# Fitting a nanobody to a Sphingobacterium DUF4833 protein

How does a binder cover a surface where oily side chains lie among polar groups and a negative charge? Burying the oily parts is favorable, but polar groups stripped of water need new partners. That is the problem at this site on the target, a DUF4833 domain-containing protein from Sphingobacterium.

Target sequence: MNKFILTLLIFVTTYYAQAQEGYPSPTDKENLLFYIQHNRGKNTFIYDLNKNGQNKLDEDDPVRVYRQLFDKSGELKPLTGIQKNFAYGIETRAIDDRTYELTIVSLPSQKFYLYLPPKGKPYVVTTVNGLKFKVNRIFIRQRDGTSGLTTKVDYILFYGTSKNKEVVEKLLID

The binder is a nanobody of 114 residues, with a framework supporting the loops CDR1, CDR2 and CDR3.

Starting sequence: QVQLVESGGGLVQAGGSLRLSCAASGSILSKYISGWYRQAPGKQRELVAAISRRGIIYYADSVKGRFTLSRDNAKNTVYLQMNSLKPEDTAVYYCNVKESPTYWGQGTQVTVSS

Numbering runs sequentially along each chain and follows no antibody scheme. All structures and binding effects here are computer predictions, not measurements. Each mutation is made on the best design so far, initially the starting sequence.

## p.Ile51Leu

Is the nanobody predicted to bind worse after p.Ile51Leu than the starting design does?

Result: No, it is predicted to bind about the same. Isoleucine and leucine at this CDR2 position both only graze target Phe86, so exchanging these isomers changes little at the interface. Ile51 stays.

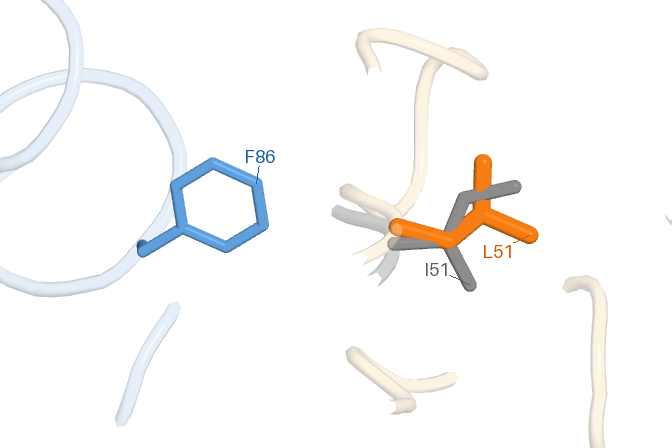
Close-up of p.Ile51Leu, with the old side chain in gray, the new one in orange and target Phe86 in blue. In every panel, a dashed line is a polar contact in that particular model; the text follows the consensus of the predictions, so the two can differ.

## p.Ser52Val

Would the p.Ser52Val design be expected to bind better or worse than the best design so far?

Result: Worse, by prediction. Ser52 in CDR2 rests against the target's helical residues Asn85 and Phe86, whereas the valine design cannot be placed reliably. A branched side chain may crowd this spot, and serine is kept.

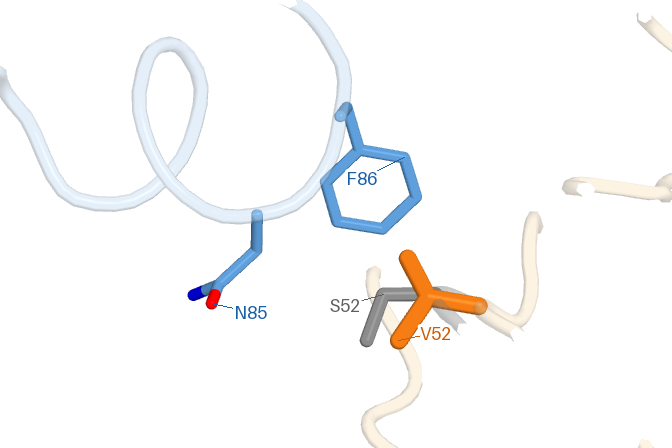
The p.Ser52Val mutation with target Asn85 and Phe86.

## p.Tyr58Lys

Which direction does predicted affinity move with p.Tyr58Lys?

Result: Downward. Tyr58 in CDR2 lies against target Ile82 and Phe86, and with lysine the bound arrangement becomes uncertain. A flexible, charged chain probably covers these hydrophobic residues less well than a ring does. Tyrosine stays.

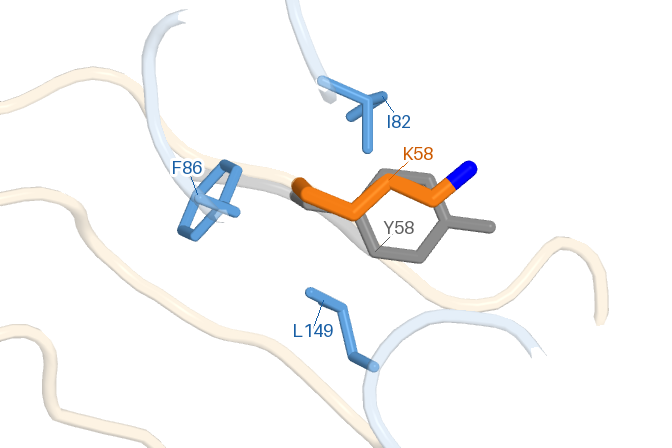
The p.Tyr58Lys mutation with target Ile82, Phe86 and Leu149.

## p.Arg54Lys

Does p.Arg54Lys improve predicted binding?

Result: No, it is roughly neutral. Arg54 in CDR2 forms a salt bridge with target Glu91; lysine touches that residue without the bridge. Either the retained positive charge suffices or this pairing adds little. The mutation is not adopted.

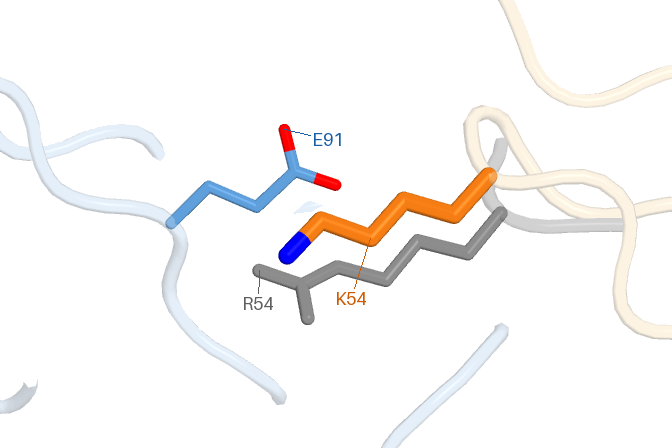
The p.Arg54Lys mutation with target Glu91.

## p.Arg53Ser

Is p.Arg53Ser worth making?

Result: Not for binding, since no real change is expected. Arg53 in CDR2 leans on target Glu91 and forms a salt bridge with it, while serine hardly reaches it. The bridge may barely repay the cost of shedding water, or the binder's Arg54 may compensate. Arg53 remains.

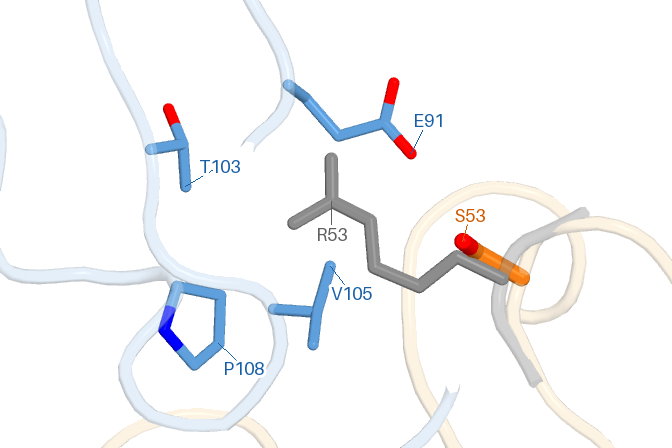
The p.Arg53Ser mutation with target Glu91, Thr103, Val105 and Pro108.

## p.Ile33Pro

Does p.Ile33Pro give a poorer predicted binder than the best design so far?

Result: Yes, modelled binding is worse. Ile33 in CDR1 makes hydrophobic contact with target Phe86 and Val105, and the proline design has no dependable placement. Proline probably cannot fill the same space, and it also restricts the backbone. Isoleucine is retained.

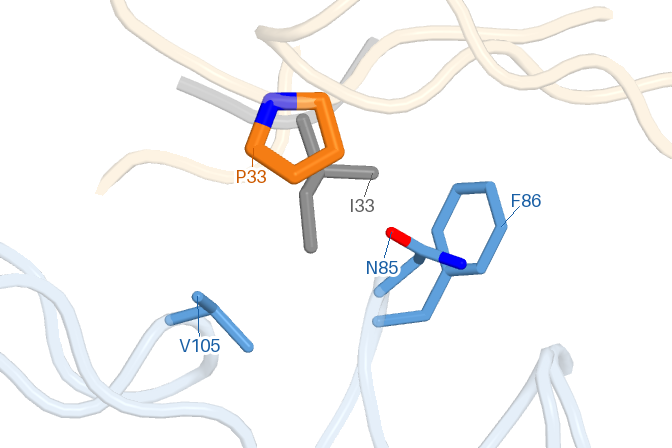
The p.Ile33Pro mutation with target Asn85, Phe86 and Val105.

## p.Ile33Val

Is the p.Ile33Val design predicted to bind better or worse than the best design so far?

Result: Worse. Valine keeps the branching and oily character of the CDR1 isoleucine, yet the fit against target Phe86 and Val105 gives way to an uncertain complex. Losing a single carbon seems enough to spoil the match, so Ile33 stays.

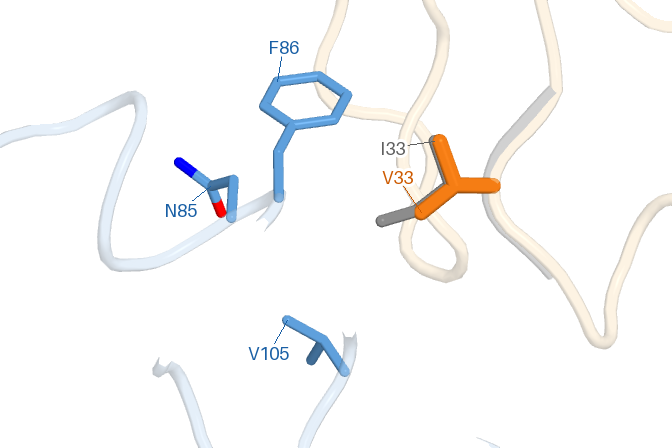
The p.Ile33Val mutation with target Asn85, Phe86 and Val105.

## p.Ser52Leu

Which way does p.Ser52Leu move computed affinity?

Result: Downward. The CDR2 serine fits against target Asn85 and Phe86, but leucine yields no trustworthy model of the complex. Although leucine often suits a phenylalanine neighbor, this result and the valine one suggest limited room or a need for the hydroxyl. Serine remains.

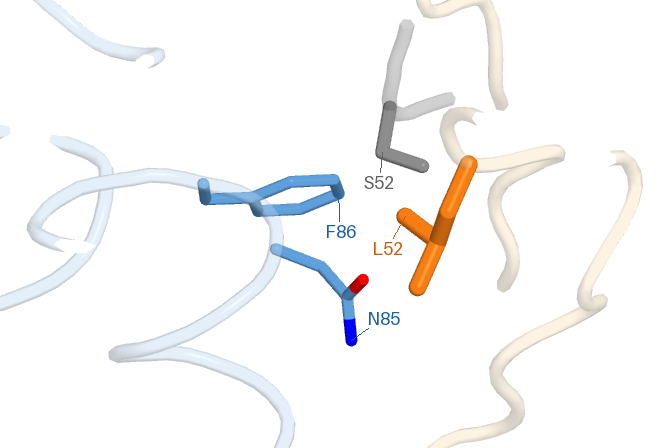
The p.Ser52Leu mutation with target Asn85 and Phe86.

## p.Lys98Pro

Does p.Lys98Pro improve modelled binding?

Result: No, it makes predicted binding worse. Lys98 in CDR3 only brushes target Pro108 and Leu149, yet proline leaves the nanobody's position in doubt. Such faint contacts do not explain the loss; lysine may instead support the loop's shape. It is kept.

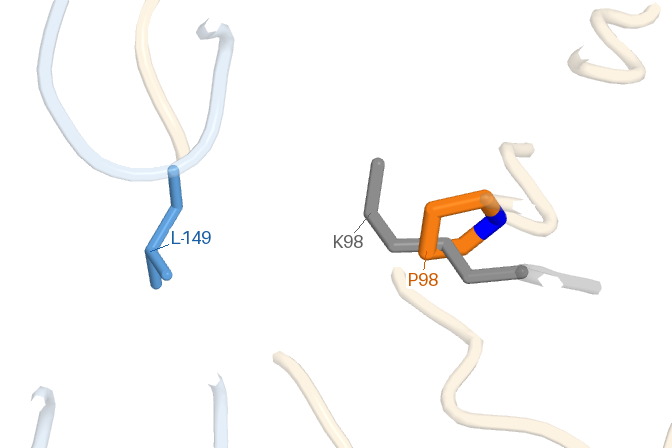
The p.Lys98Pro mutation with target Leu149.

## p.Tyr58Asp

Would p.Tyr58Asp be worthwhile?

Result: Probably not; binding is predicted to fall. The CDR2 ring covering target Ile82 and Phe86 is removed, and no reliable arrangement emerges. Both a positive and a negative replacement fare badly, which points to the missing ring or the cost of burying charge. Tyr58 stays.

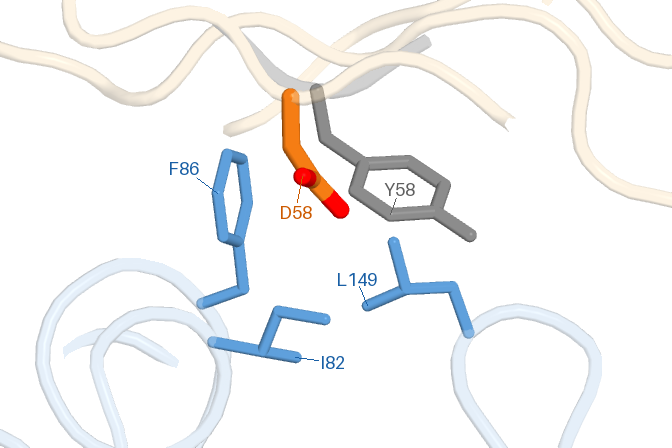
The p.Tyr58Asp mutation with target Ile82, Phe86 and Leu149.

## p.Ser100Leu

Is the nanobody expected to bind worse after p.Ser100Leu than the best design so far?

Result: No, it is predicted to bind far better. Ser100 in CDR3 only skims target Leu107, Ser109 and Ile173, whereas leucine settles against Leu107, Ile156 and Ile173. It probably buries a hydrophobic patch that serine is too small and polar to cover.

Elsewhere, binder Ile33 gains contact with target Ser106, and binder Glu99 gains a hydrogen bond to the backbone of target Ser109. These changes may also contribute. This becomes the best design so far, and Leu100 is carried forward.

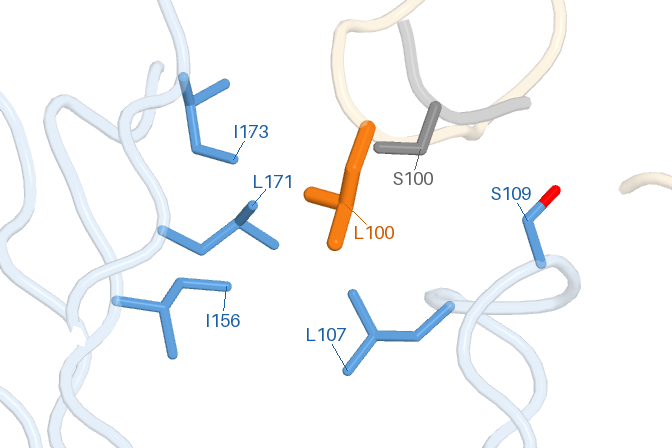
The p.Ser100Leu mutation with target Leu107, Ser109, Ile156, Leu171 and Ile173.

## p.Glu99Asp

Would adding p.Glu99Asp give better or worse predicted binding than the best design so far?

Result: Far better. Both acids at this CDR3 position rest on target Pro108 and Ser109 and hydrogen-bond to the serine's backbone and side chain, so their own contacts do not explain the gain.

The difference appears in CDR1, where binder Lys31 now meets target Pro108 and hydrogen-bonds to target Ser109. Aspartate is one carbon shorter and may draw the loops closer, or hold the same bonds with less loss of flexibility. The best design so far now carries Asp99 and Leu100.

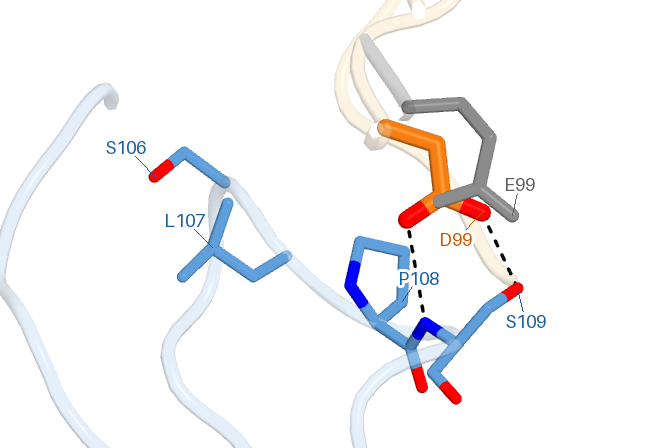
The p.Glu99Asp mutation with target Ser106, Leu107, Pro108 and Ser109.

## p.Tyr32Pro

In which direction does modelled affinity go with p.Tyr32Pro?

Result: Downward. Tyr32 in CDR1 lies against target Pro108, but proline makes no lasting contact. Binder Lys31 also loses its hold on target Pro108 and Ser109, and a new contact between binder Leu29 and Pro108 does not make up for it. The loop probably rearranges. Tyrosine is kept.

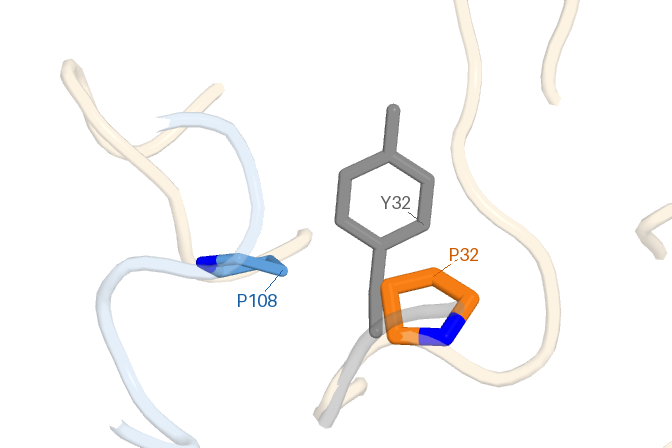
The p.Tyr32Pro mutation with target Pro108.

## p.Ser52Asp

Does p.Ser52Asp improve computed binding?

Result: No, predicted binding is far worse. The CDR2 serine sits against target Asn85 and Phe86, while the aspartate design has no credible placement. Like valine and leucine, aspartate is larger and lacks the hydroxyl; burying its charge may add a further penalty. Ser52 stays.

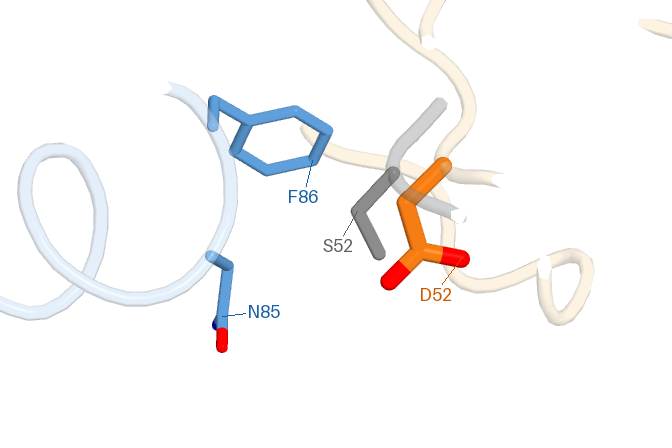
The p.Ser52Asp mutation with target Asn85 and Phe86.

## p.Tyr58His

Is there a case for p.Tyr58His?

Result: Not for binding, which is expected to stay about the same. In the best design so far, Tyr58 in CDR2 touches target Ile82, Phe86 and Leu149. Histidine keeps Ile82 and Phe86 but not Leu149, and binder Arg53 stops packing against target Glu91. Set beside the lysine and aspartate results, this suggests that a flat ring is what matters. The mutation is not carried forward.

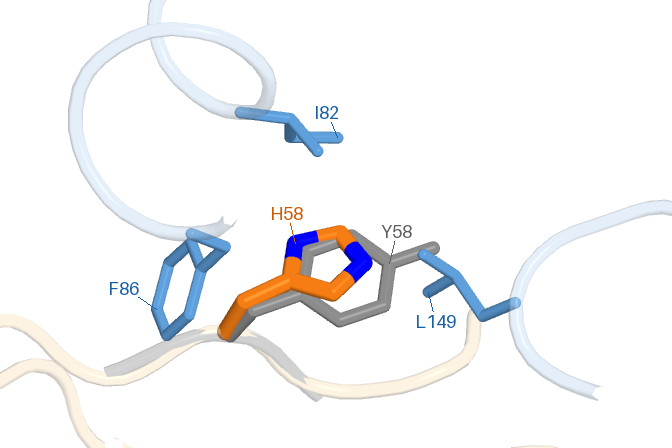
The p.Tyr58His mutation with target Ile82, Phe86 and Leu149.

## p.Lys98Gly

Is predicted binding weaker with p.Lys98Gly than in the best design so far?

Result: Yes, far weaker. Lys98 makes only glancing contact with target Phe86, Ser106, Pro108 and Leu149, yet the glycine design cannot be positioned with confidence. Again the contacts offer little explanation. Flexible glycine and rigid proline may each disturb the shape of CDR3, and lysine remains.

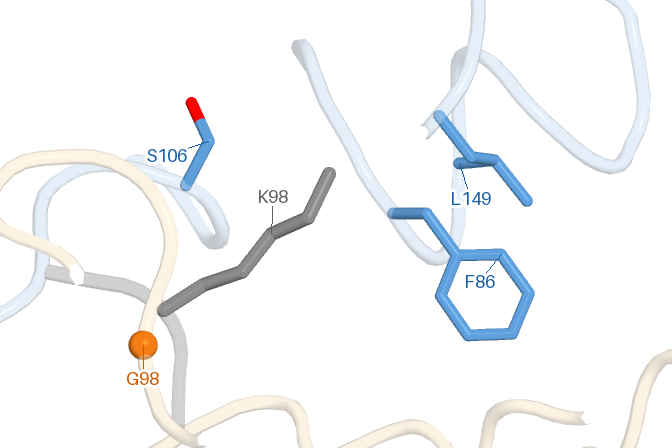
The p.Lys98Gly mutation with target Phe86, Ser106 and Leu149.

## p.Ile33Met

Is p.Ile33Met worth adopting?

Result: Probably not; a large fall in binding is predicted. Ile33 in CDR1 contacts target Phe86, Val105 and Ser106, and methionine keeps Phe86 and Ser106 but loses Val105. Together with proline and valine, it suggests that this spot needs isoleucine's particular shape as well as its hydrophobicity. Ile33 is retained.

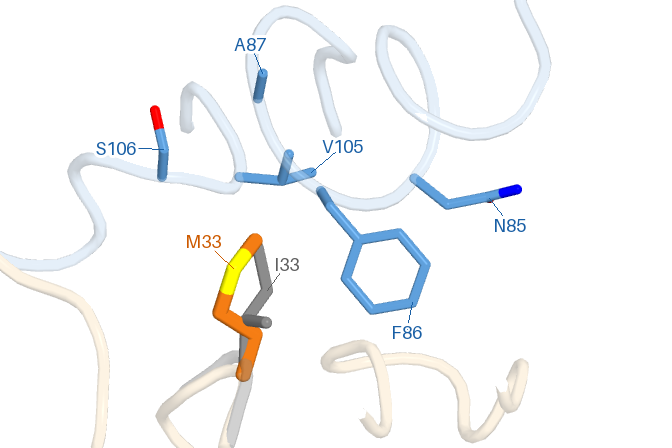
The p.Ile33Met mutation with target Asn85, Phe86, Ala87, Val105 and Ser106.

## What does this target want from a binder?

The best design overall is p.Glu99Asp+p.Ser100Leu. It is predicted to bind far better than the start, and its interface is modelled with confidence.

Final sequence: QVQLVESGGGLVQAGGSLRLSCAASGSILSKYISGWYRQAPGKQRELVAAISRRGIIYYADSVKGRFTLSRDNAKNTVYLQMNSLKPEDTAVYYCNVKDLPTYWGQGTQVTVSS

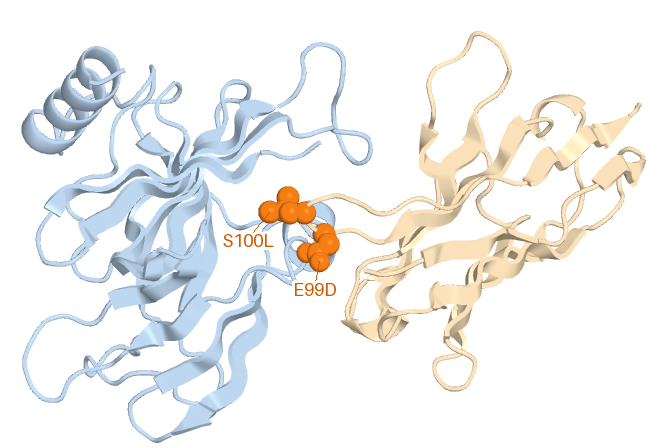
The whole final complex, with the target in pale blue, the binder in pale orange and the side chains of p.Glu99Asp+p.Ser100Leu as orange spheres.

In CDR3, the predictions favor a hydrophobic leucine at position 100 against target Leu107, Ile156 and Ile173, and the short acid aspartate at 99, hydrogen-bonded to target Ser109. The binder's Lys31 and Tyr32 complete this region by resting on target Pro108.

Around target Phe86, they favor a close match of shape: isoleucine at binder position 33, a small serine at 52 and an aromatic ring at 58, either tyrosine or histidine. The binder's framework residues Tyr37 and Leu47 also meet target Leu149, though their importance is untested. The arginines facing target Glu91 appear more forgiving, at least when changed singly.

The predictions argue against larger side chains at binder position 52, lysine or aspartate at 58, and even similar hydrophobic replacements at 33. They also disfavor proline at 32, 33 or 98 and glycine at 98, a position that seems to matter despite scarcely meeting the target.